Client: What surface of the target does this nanobody cover?

Consultant: It covers a leucine-bearing helix, neighboring strands with exposed aspartates, and the surrounding loops of a polymerase nucleotidyl transferase domain-containing protein from Spirochaeta's phylum, Spirochaetota. All structures and outcomes here are computed rather than measured.

Client: The target sequence is: MDAFEKIRYNGIKIDKETITVIARKYGIKELSVFGSSIRDDFNENSDIDFLVVFDSSKEISLFDLLEIEQYFEDKLGRRVDLVEADGLVNPIRKKEILNTKMVLYVA

The starting nanobody is: EVQLVESGGGLVQAGGSLRLFCAASGFTFGPYKDAWLRQAPGKRREWVALINRHGYILYADSVKDRFTISRDNAKNTVSLQMNSLKPEDTAIYFCARKQRPGTWLWGQGTQVTVSS

Folding the sequences together gives this model.
């Protein structure tokens, strides 16, 4: 089951074209889902968690990250957290996320 | 009723330090997405620092390496340690907590004044 099929079971409806628009604007190289978005305990109170990798040639500001979050919140109607992979400092948590993530988009 | 209250502001000389605190009350337990913003006289409110539910932290370029956001979940507080303060850091500082998509709860703010 691919990532789009998995999150669709949880009621998360987004297509690759919608991701591609924002990915091109901000230089997203990879976008993945993790956490409750891909688990069976996902519910109406759950947030959507994205793991993002940006093109190394792009300088991404705090404002840029917040704009990307707002874009996805507008499309999905839920709170969205973006986590940059290189910003994860807890090695146990980082390994867990990287081992369980499901990839939605690769540039 | 949910509430955010900032404290710790004041007058400090350039090169000095201050620690701001944000006390949250009325919220259920859990990590939240919290941020610090500031507004200087005659300027738009700007984002300073953010900590999300996963502990991911990001800073505005103008404060990177000088300011540190931190969180104490047991006390339901968020702090901003501000070092090497400059006159351009003079502003009202607000903490904010994410409520709903596109919606943040704001505190009333605390004044920070950095004299040259």
């Amino acid at each position: 089951m691919d990532a789009f099929e998995k999150i669709r079971y949880n009621g998360i409806k987004i297509d690759k074209e919608t991701i591609t628009v924002i990915a091109r604007k901000y230089g997203i190289k990879e976008l993945s889902v993790f956490g409750s978005s891909i688990r069976d305990d996902f519910n109406e109170n759950s947030d959507i968690d994205f793991l993002v990798v940006f093109d190394s040639s792009k300088e991404i500001s705090l404002f840029d990250l917040l704009e990307i979050e707002q874009y996805f919140e507008d499309k999905l109607g839920r709170r969205v957290d973006l986590v940059e992979a290189d910003g994860l400092v807890n090695p146990i948590r980082k390994k867990e996320i990287l081992n369980t993530k499901m990839v939605l988009y690769v540039a | 009723e949910v509430q955010l209250v900032e404290s710790g502001g004041g007058l400090v000389q350039a090169g000095g330090s201050l620690r701001l605190f944000c006390a949250a009350s009325g919220f259920t337990f859990g990590p939240y997405k919290d941020a610090w913003l500031r507004q200087a006289p005659g300027k738009r409110r700007e984002w300073v620092a953010l900590i999300n539910r996963h502990g991911y932290i990001l800073y505005a370029d103008s404060v990177k390496d000088r300011f540190t956001i931190s969180r104490d979940n047991a006390k339901n507080t968020v702090s901003l340690q501000m070092n090497s303060l400059k006159p351009e850091d003079t502003a009202i500082y607000f903490c904010a907590r994410k409520q709903r998509p596109g919606t943040w709860l704001w505190g009333q703010g605390t004044q920070v004044t950095v004299s040259s």

Consultant: Numbering runs sequentially along each chain, without an antibody scheme. Every change is in the binder, and each round is built on and compared with the current lead, the best design so far.

Client: What about leucine 58 to isoleucine?

Consultant: Leu58, in CDR2, rests against target Leu62 and Leu65. The change is predicted to be advantageous and is carried forward. Ile58 keeps the Leu62 contact; its branching may suit the helix better, though the contacts don't explain the gain.

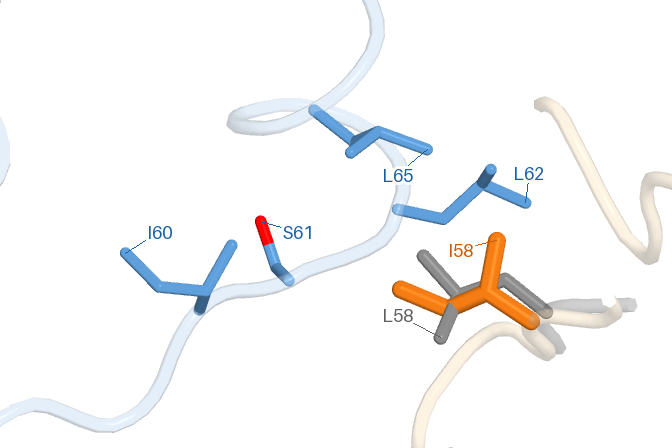
Leucine 58 to isoleucine near target Leu62 and Leu65, with the old side chain gray, the new one orange and target residues blue. These views use one predicted model apiece and draw its polar contacts as dashes; the text goes by what most predictions agree on, which may be fewer bonds.

Client: And asparagine 52 to arginine?

Consultant: Asn52, in CDR2, touches target Asp81 and hydrogen-bonds to the backbone of target Leu82. The calculation strongly disfavors the change. No reliable pose emerges; arginine is probably too long for that backbone bond.

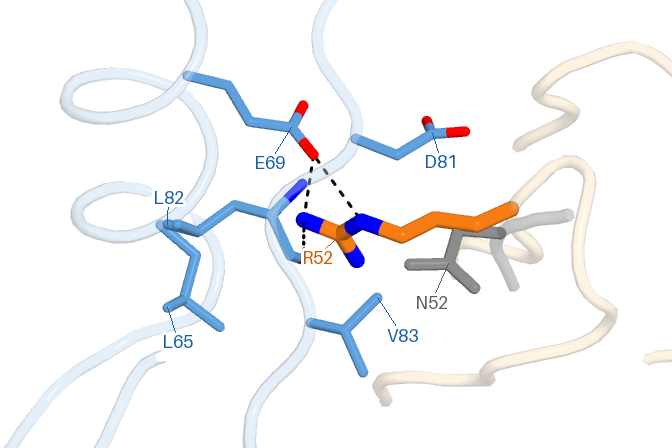
Asparagine 52 to arginine near target Asp81 and Leu82.

Client: How does tyrosine 56 to isoleucine fare?

Consultant: Tyr56, in CDR2, lies across target Leu65, Val83, Glu84 and Gly87, hydrogen-bonding to Glu84. The change is predicted to be very damaging. The binder's placement becomes uncertain, perhaps because a short, branched side chain cannot cover the same patch as a flat ring.

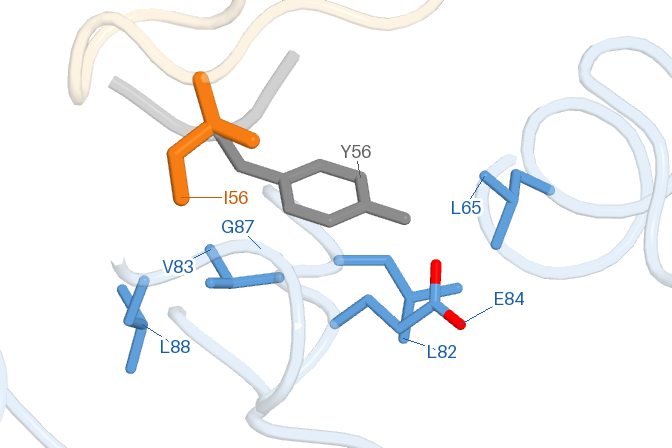
Tyrosine 56 to isoleucine near target Leu65, Val83 and Glu84.

Client: What about isoleucine 58 to serine?

Consultant: Ile58 leans on target Leu62. Serine is heavily disfavored by the calculation. There is no dependable pose, and a small polar group presumably leaves that leucine poorly covered.

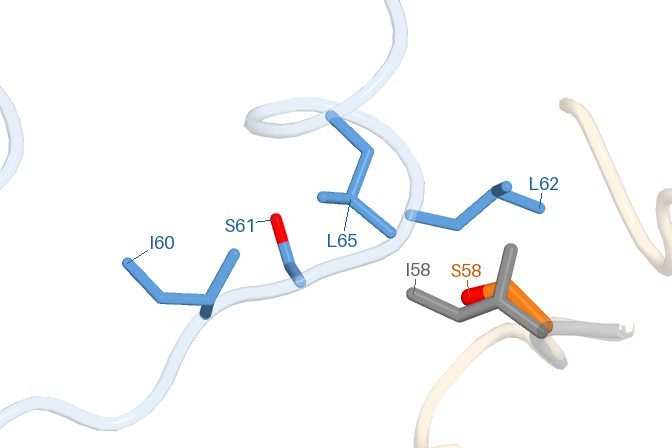
Isoleucine 58 to serine near target Leu62 and Leu65.

Client: And tyrosine 56 to arginine?

Consultant: Tyr56 spans the patch from target Leu65 to Glu84. This is predicted to be severely damaging. The complex is poorly defined. Arginine could in principle pair with Glu84, but its flexible, charged side chain probably packs badly on the hydrophobic part.

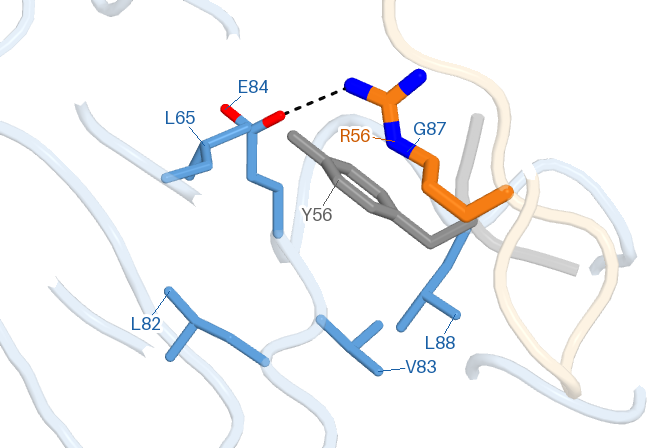
Tyrosine 56 to arginine near target Leu65, Val83 and Glu84.

Client: What of tyrosine 56 to asparagine with isoleucine 58 to threonine?

Consultant: Between them, the old residues cover target Leu62, Leu65, Val83, Glu84 and Gly87. The pair is strongly disfavored, and no trustworthy pose results. Both replacements are smaller and more polar, so lost hydrophobic packing is plausible, but their effects cannot be separated.

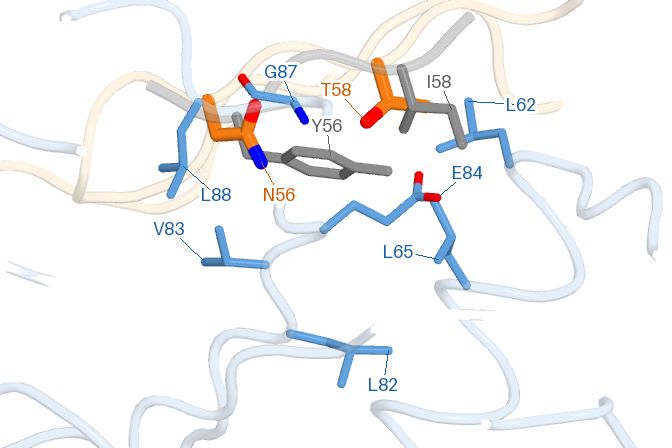
Tyrosine 56 to asparagine and isoleucine 58 to threonine near target Leu62, Leu65 and Val83.

Client: How about arginine 53 to lysine?

Consultant: Arg53, in CDR2, forms salt bridges with target Asp47, Asp49 and Asp81. Lysine is favored by the calculation and joins the current lead. It bridges to Asp47 and Asp49 and simply touches Asp81, which binder His54 no longer contacts. Its compact charged tip may fit this acidic cluster better, despite the lost bridge.

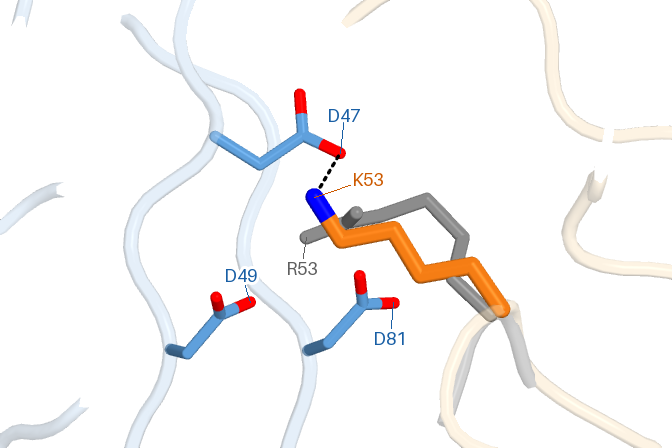
Arginine 53 to lysine near target Asp47, Asp49 and Asp81.

Client: And leucine 50 to phenylalanine?

Consultant: Leu50, in CDR2, sits against target Leu62 and Leu66. The change is predicted to be damaging. Phe50 touches the same leucines, while binder Lys33 gains a salt bridge to target Glu73 and binder His54 regains target Asp81. Those contacts don't explain the decline; the ring may be too bulky.

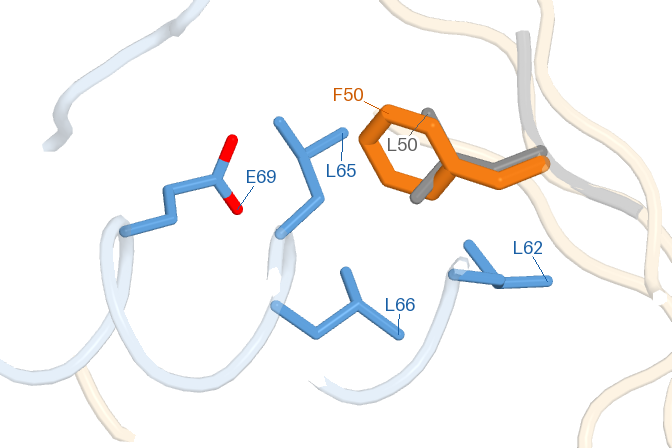
Leucine 50 to phenylalanine near target Leu62 and Leu66.

Client: What about lysine 33 to arginine with tyrosine 56 to histidine?

Consultant: Lys33, in CDR1, pairs with target Glu69 and Asp81 and hydrogen-bonds to the Val80 backbone; binder Tyr56 covers the patch around target Val83. The calculation strongly disfavors the combination and yields no convincing pose. Arginine may crowd its site, or histidine may be too small and polar; neither is tested alone.

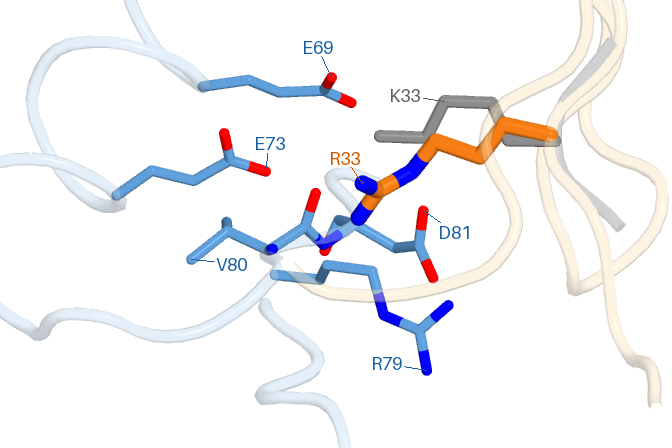
Lysine 33 to arginine, laid onto the earlier design's pose, near target Glu69, Val80 and Asp81.

Client: And glycine 55 to serine?

Consultant: Gly55, in CDR2, only grazes target Gly87 and Leu88. Serine is predicted to be tolerated, and the current lead stays. Ser55 just brushes Gly87, suggesting spare room with little to gain.

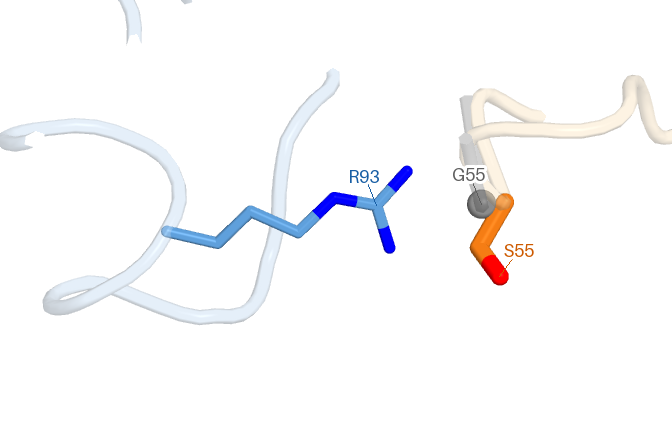
Glycine 55 to serine near target Arg93.

Client: How does proline 101 to tryptophan fare?

Consultant: Pro101, in CDR3, nestles against target Glu73, Arg78 and Arg79. The change is predicted to be highly damaging. The binder has no reliable placement; tryptophan may be too large, and the loop may need proline's rigidity.

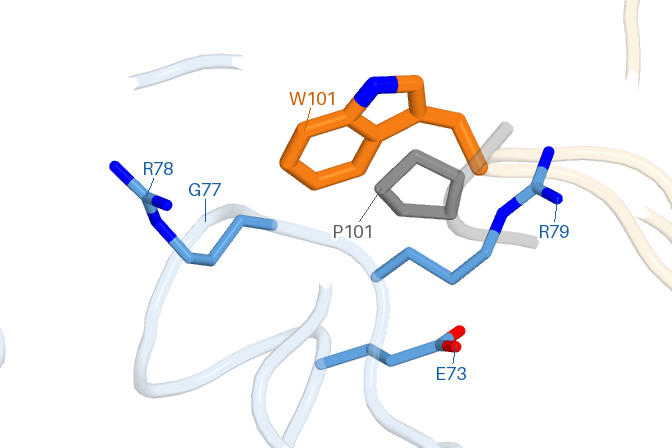
Proline 101 to tryptophan near target Glu73, Arg78 and Arg79.

Client: What of isoleucine 57 to lysine with tyrosine 59 to arginine?

Consultant: These CDR2 residues lightly touch target Gly87 and Leu62, respectively. The pair is heavily disfavored by the calculation, leaving the pose uncertain. Such faint contacts don't explain that; the added charges might disturb the strand that presents binder Tyr56 and Ile58.

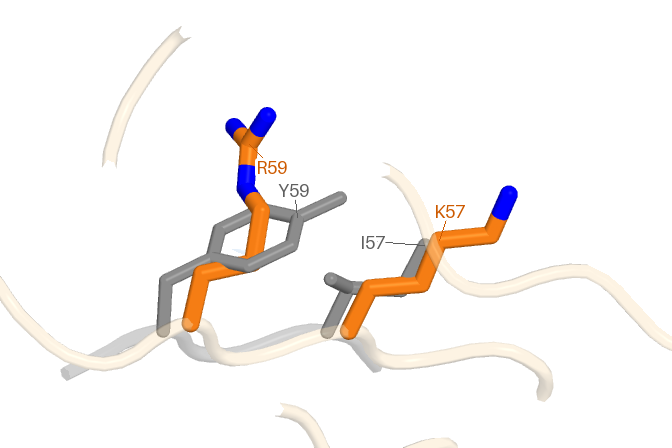
Isoleucine 57 to lysine and tyrosine 59 to arginine, with no target residue close enough to draw.

Client: And tyrosine 56 to phenylalanine with glycine 102 to phenylalanine?

Consultant: Tyr56 hydrogen-bonds to target Glu84, and the backbone of Gly102, in CDR3, to target Glu73. The pair is predicted to be tolerated, without replacing the current lead. Both bonds go, but Phe56 keeps the ring's packing and Phe102 meets target Glu73 and Gly77. Binder Gln99 loses its backbone bond to target Arg79, and binder Pro101 leaves target Glu73 and Arg78. The ring at 56 seems to matter more than the hydroxyl, although Phe102 could be compensating.

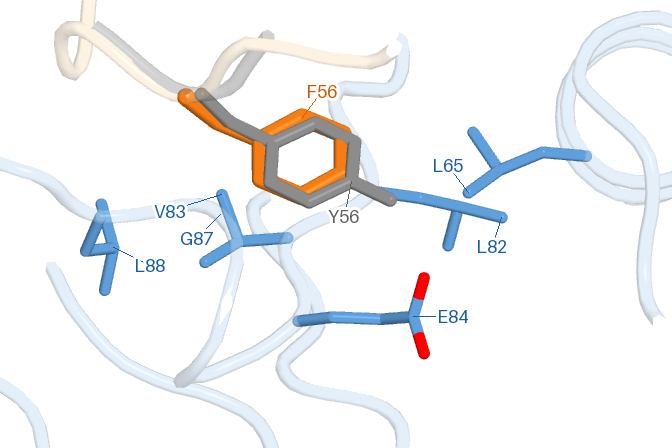
Tyrosine 56 to phenylalanine near target Leu65, Val83 and Glu84.

Client: What about glycine 55 to isoleucine?

Consultant: Gly55 skims target Gly87 and Leu88. The calculation finds the change neutral, so it is not kept. Ile55 rests on target Val89 and bonds to it backbone to backbone, and CDR1 gains backbone bonds to target Arg79. Losses may offset this, including binder Asn52's bond to target Leu82 and binder Leu50's contact with target Leu66.

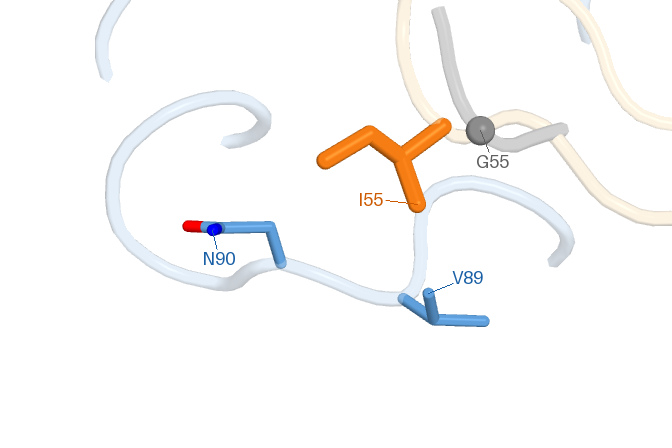
Glycine 55 to isoleucine near target Val89 and Asn90.

Client: And glycine 102 to threonine?

Consultant: Gly102 bonds through its backbone to target Glu73. Threonine is predicted to be very damaging. It touches Glu73 without that bond, and binder Gln99 and Pro101 lose contacts while others form with target Arg79 and Asn45. The tolerated Phe102 variant has the same losses, so they don't explain this; threonine's branching near the backbone may strain the loop.

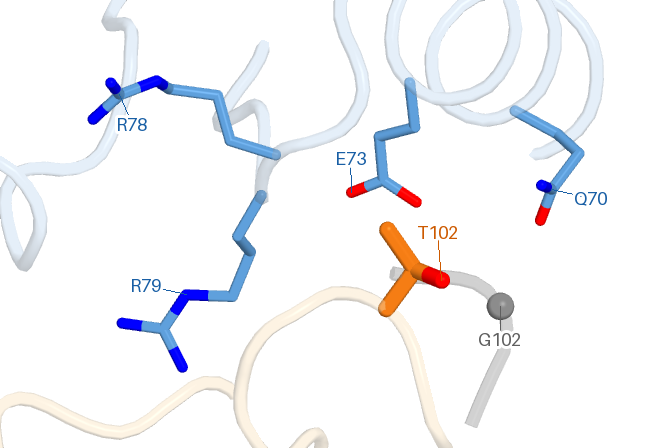
Glycine 102 to threonine near target Glu73, Arg78 and Arg79.

Client: How about aspartate 34 to threonine with threonine 103 to serine?

Consultant: Neither Asp34 in CDR1 nor Thr103 in CDR3 contacts the target consistently. The pair is predicted to be advantageous, and both enter the current lead. The new residues also make no steady contact, and binder Lys53 stops touching target Asp81. The benefit is presumably indirect, perhaps through loop shape or less negative charge near an acidic surface, and neither change can take sole credit.

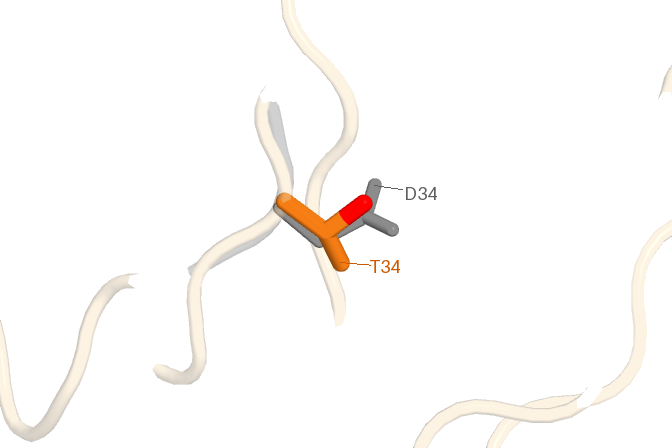
Aspartate 34 to threonine, with no target residue close enough to draw.

Client: What of glycine 55 to glutamate with lysine 98 to proline?

Consultant: Gly55 brushes target Gly87 through Val89; Lys98, in CDR3, forms a salt bridge with target Glu73 and leans on Arg79. The calculation disfavors the pair. Glu55 only grazes its loop, Pro98 scarcely reaches Arg79, and binder Pro101 leaves Glu73. Binder Lys33 and Lys53 gain bridges to target Glu73 and Asp81, respectively. Since position 55 accepts other residues, losing Lys98 is the likelier cause, though glutamate's charge may contribute.

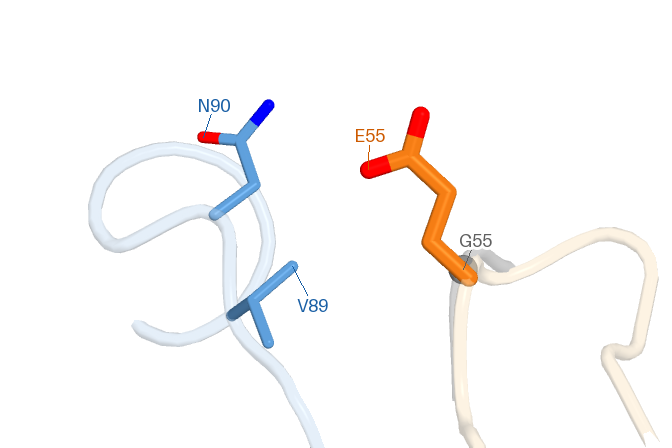
Glycine 55 to glutamate near target Val89 and Asn90.

Client: And arginine 100 to serine?

Consultant: Arg100, in CDR3, makes only glancing contact with target Arg79. Serine is predicted to be tolerated, leaving the current lead in place. Its contact is equally faint, so this side chain probably contributes little.

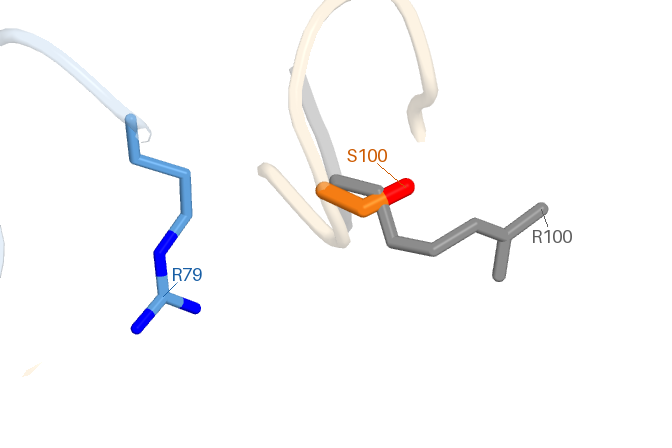
Arginine 100 to serine near target Arg79.

Client: Which design comes out best overall?

Consultant: It combines leucine 58 to isoleucine, arginine 53 to lysine, aspartate 34 to threonine and threonine 103 to serine. The calculation strongly favors it over the start and predicts its interface confidently. Its sequence is: EVQLVESGGGLVQAGGSLRLFCAASGFTFGPYKTAWLRQAPGKRREWVALINKHGYIIYADSVKDRFTISRDNAKNTVSLQMNSLKPEDTAIYFCARKQRPGSWLWGQGTQVTVSS

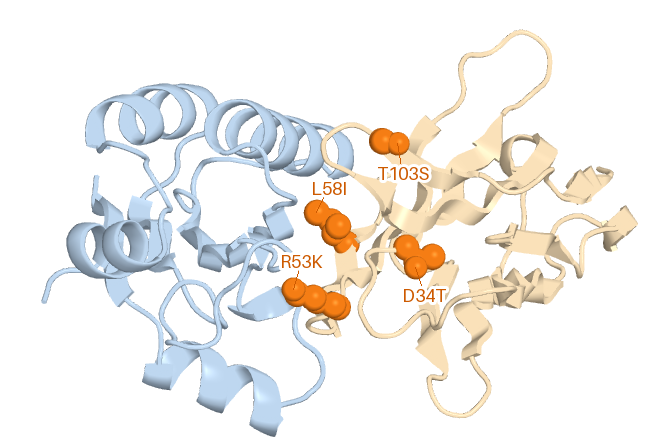
The final complex, with the target pale blue, the binder pale orange and side chains that differ from the start as orange spheres.

Client: So what does this target want from a binder?

Consultant: The predictions favor hydrophobic cover for target Leu62, Leu65 and Leu66, supplied by the binder's framework Trp47, Leu50 and Ile58. Beside them, they favor a six-membered aromatic ring at 56 over target Val83.

For the target's acidic residues, they favor binder lysines: Lys33 for Glu69 and Asp81, Lys53 for Asp47 and Asp49, and Lys98 for Glu73. Binder Asn52 bonds to the target backbone, and His54, never varied, bonds to target Asp49 and Arg93. Compact Pro101 and Gly102 hold CDR3 against target Glu73, while binder Thr34 and Ser103 are favored as a pair. Positions 55 and 100 show some freedom.

The predictions argue against extra bulk at 50, 52 or 101, isoleucine or arginine at 56, a small polar residue at 58, threonine at 102, and positive charges at 57 and 59 together. More contacts alone do not make a design more favored.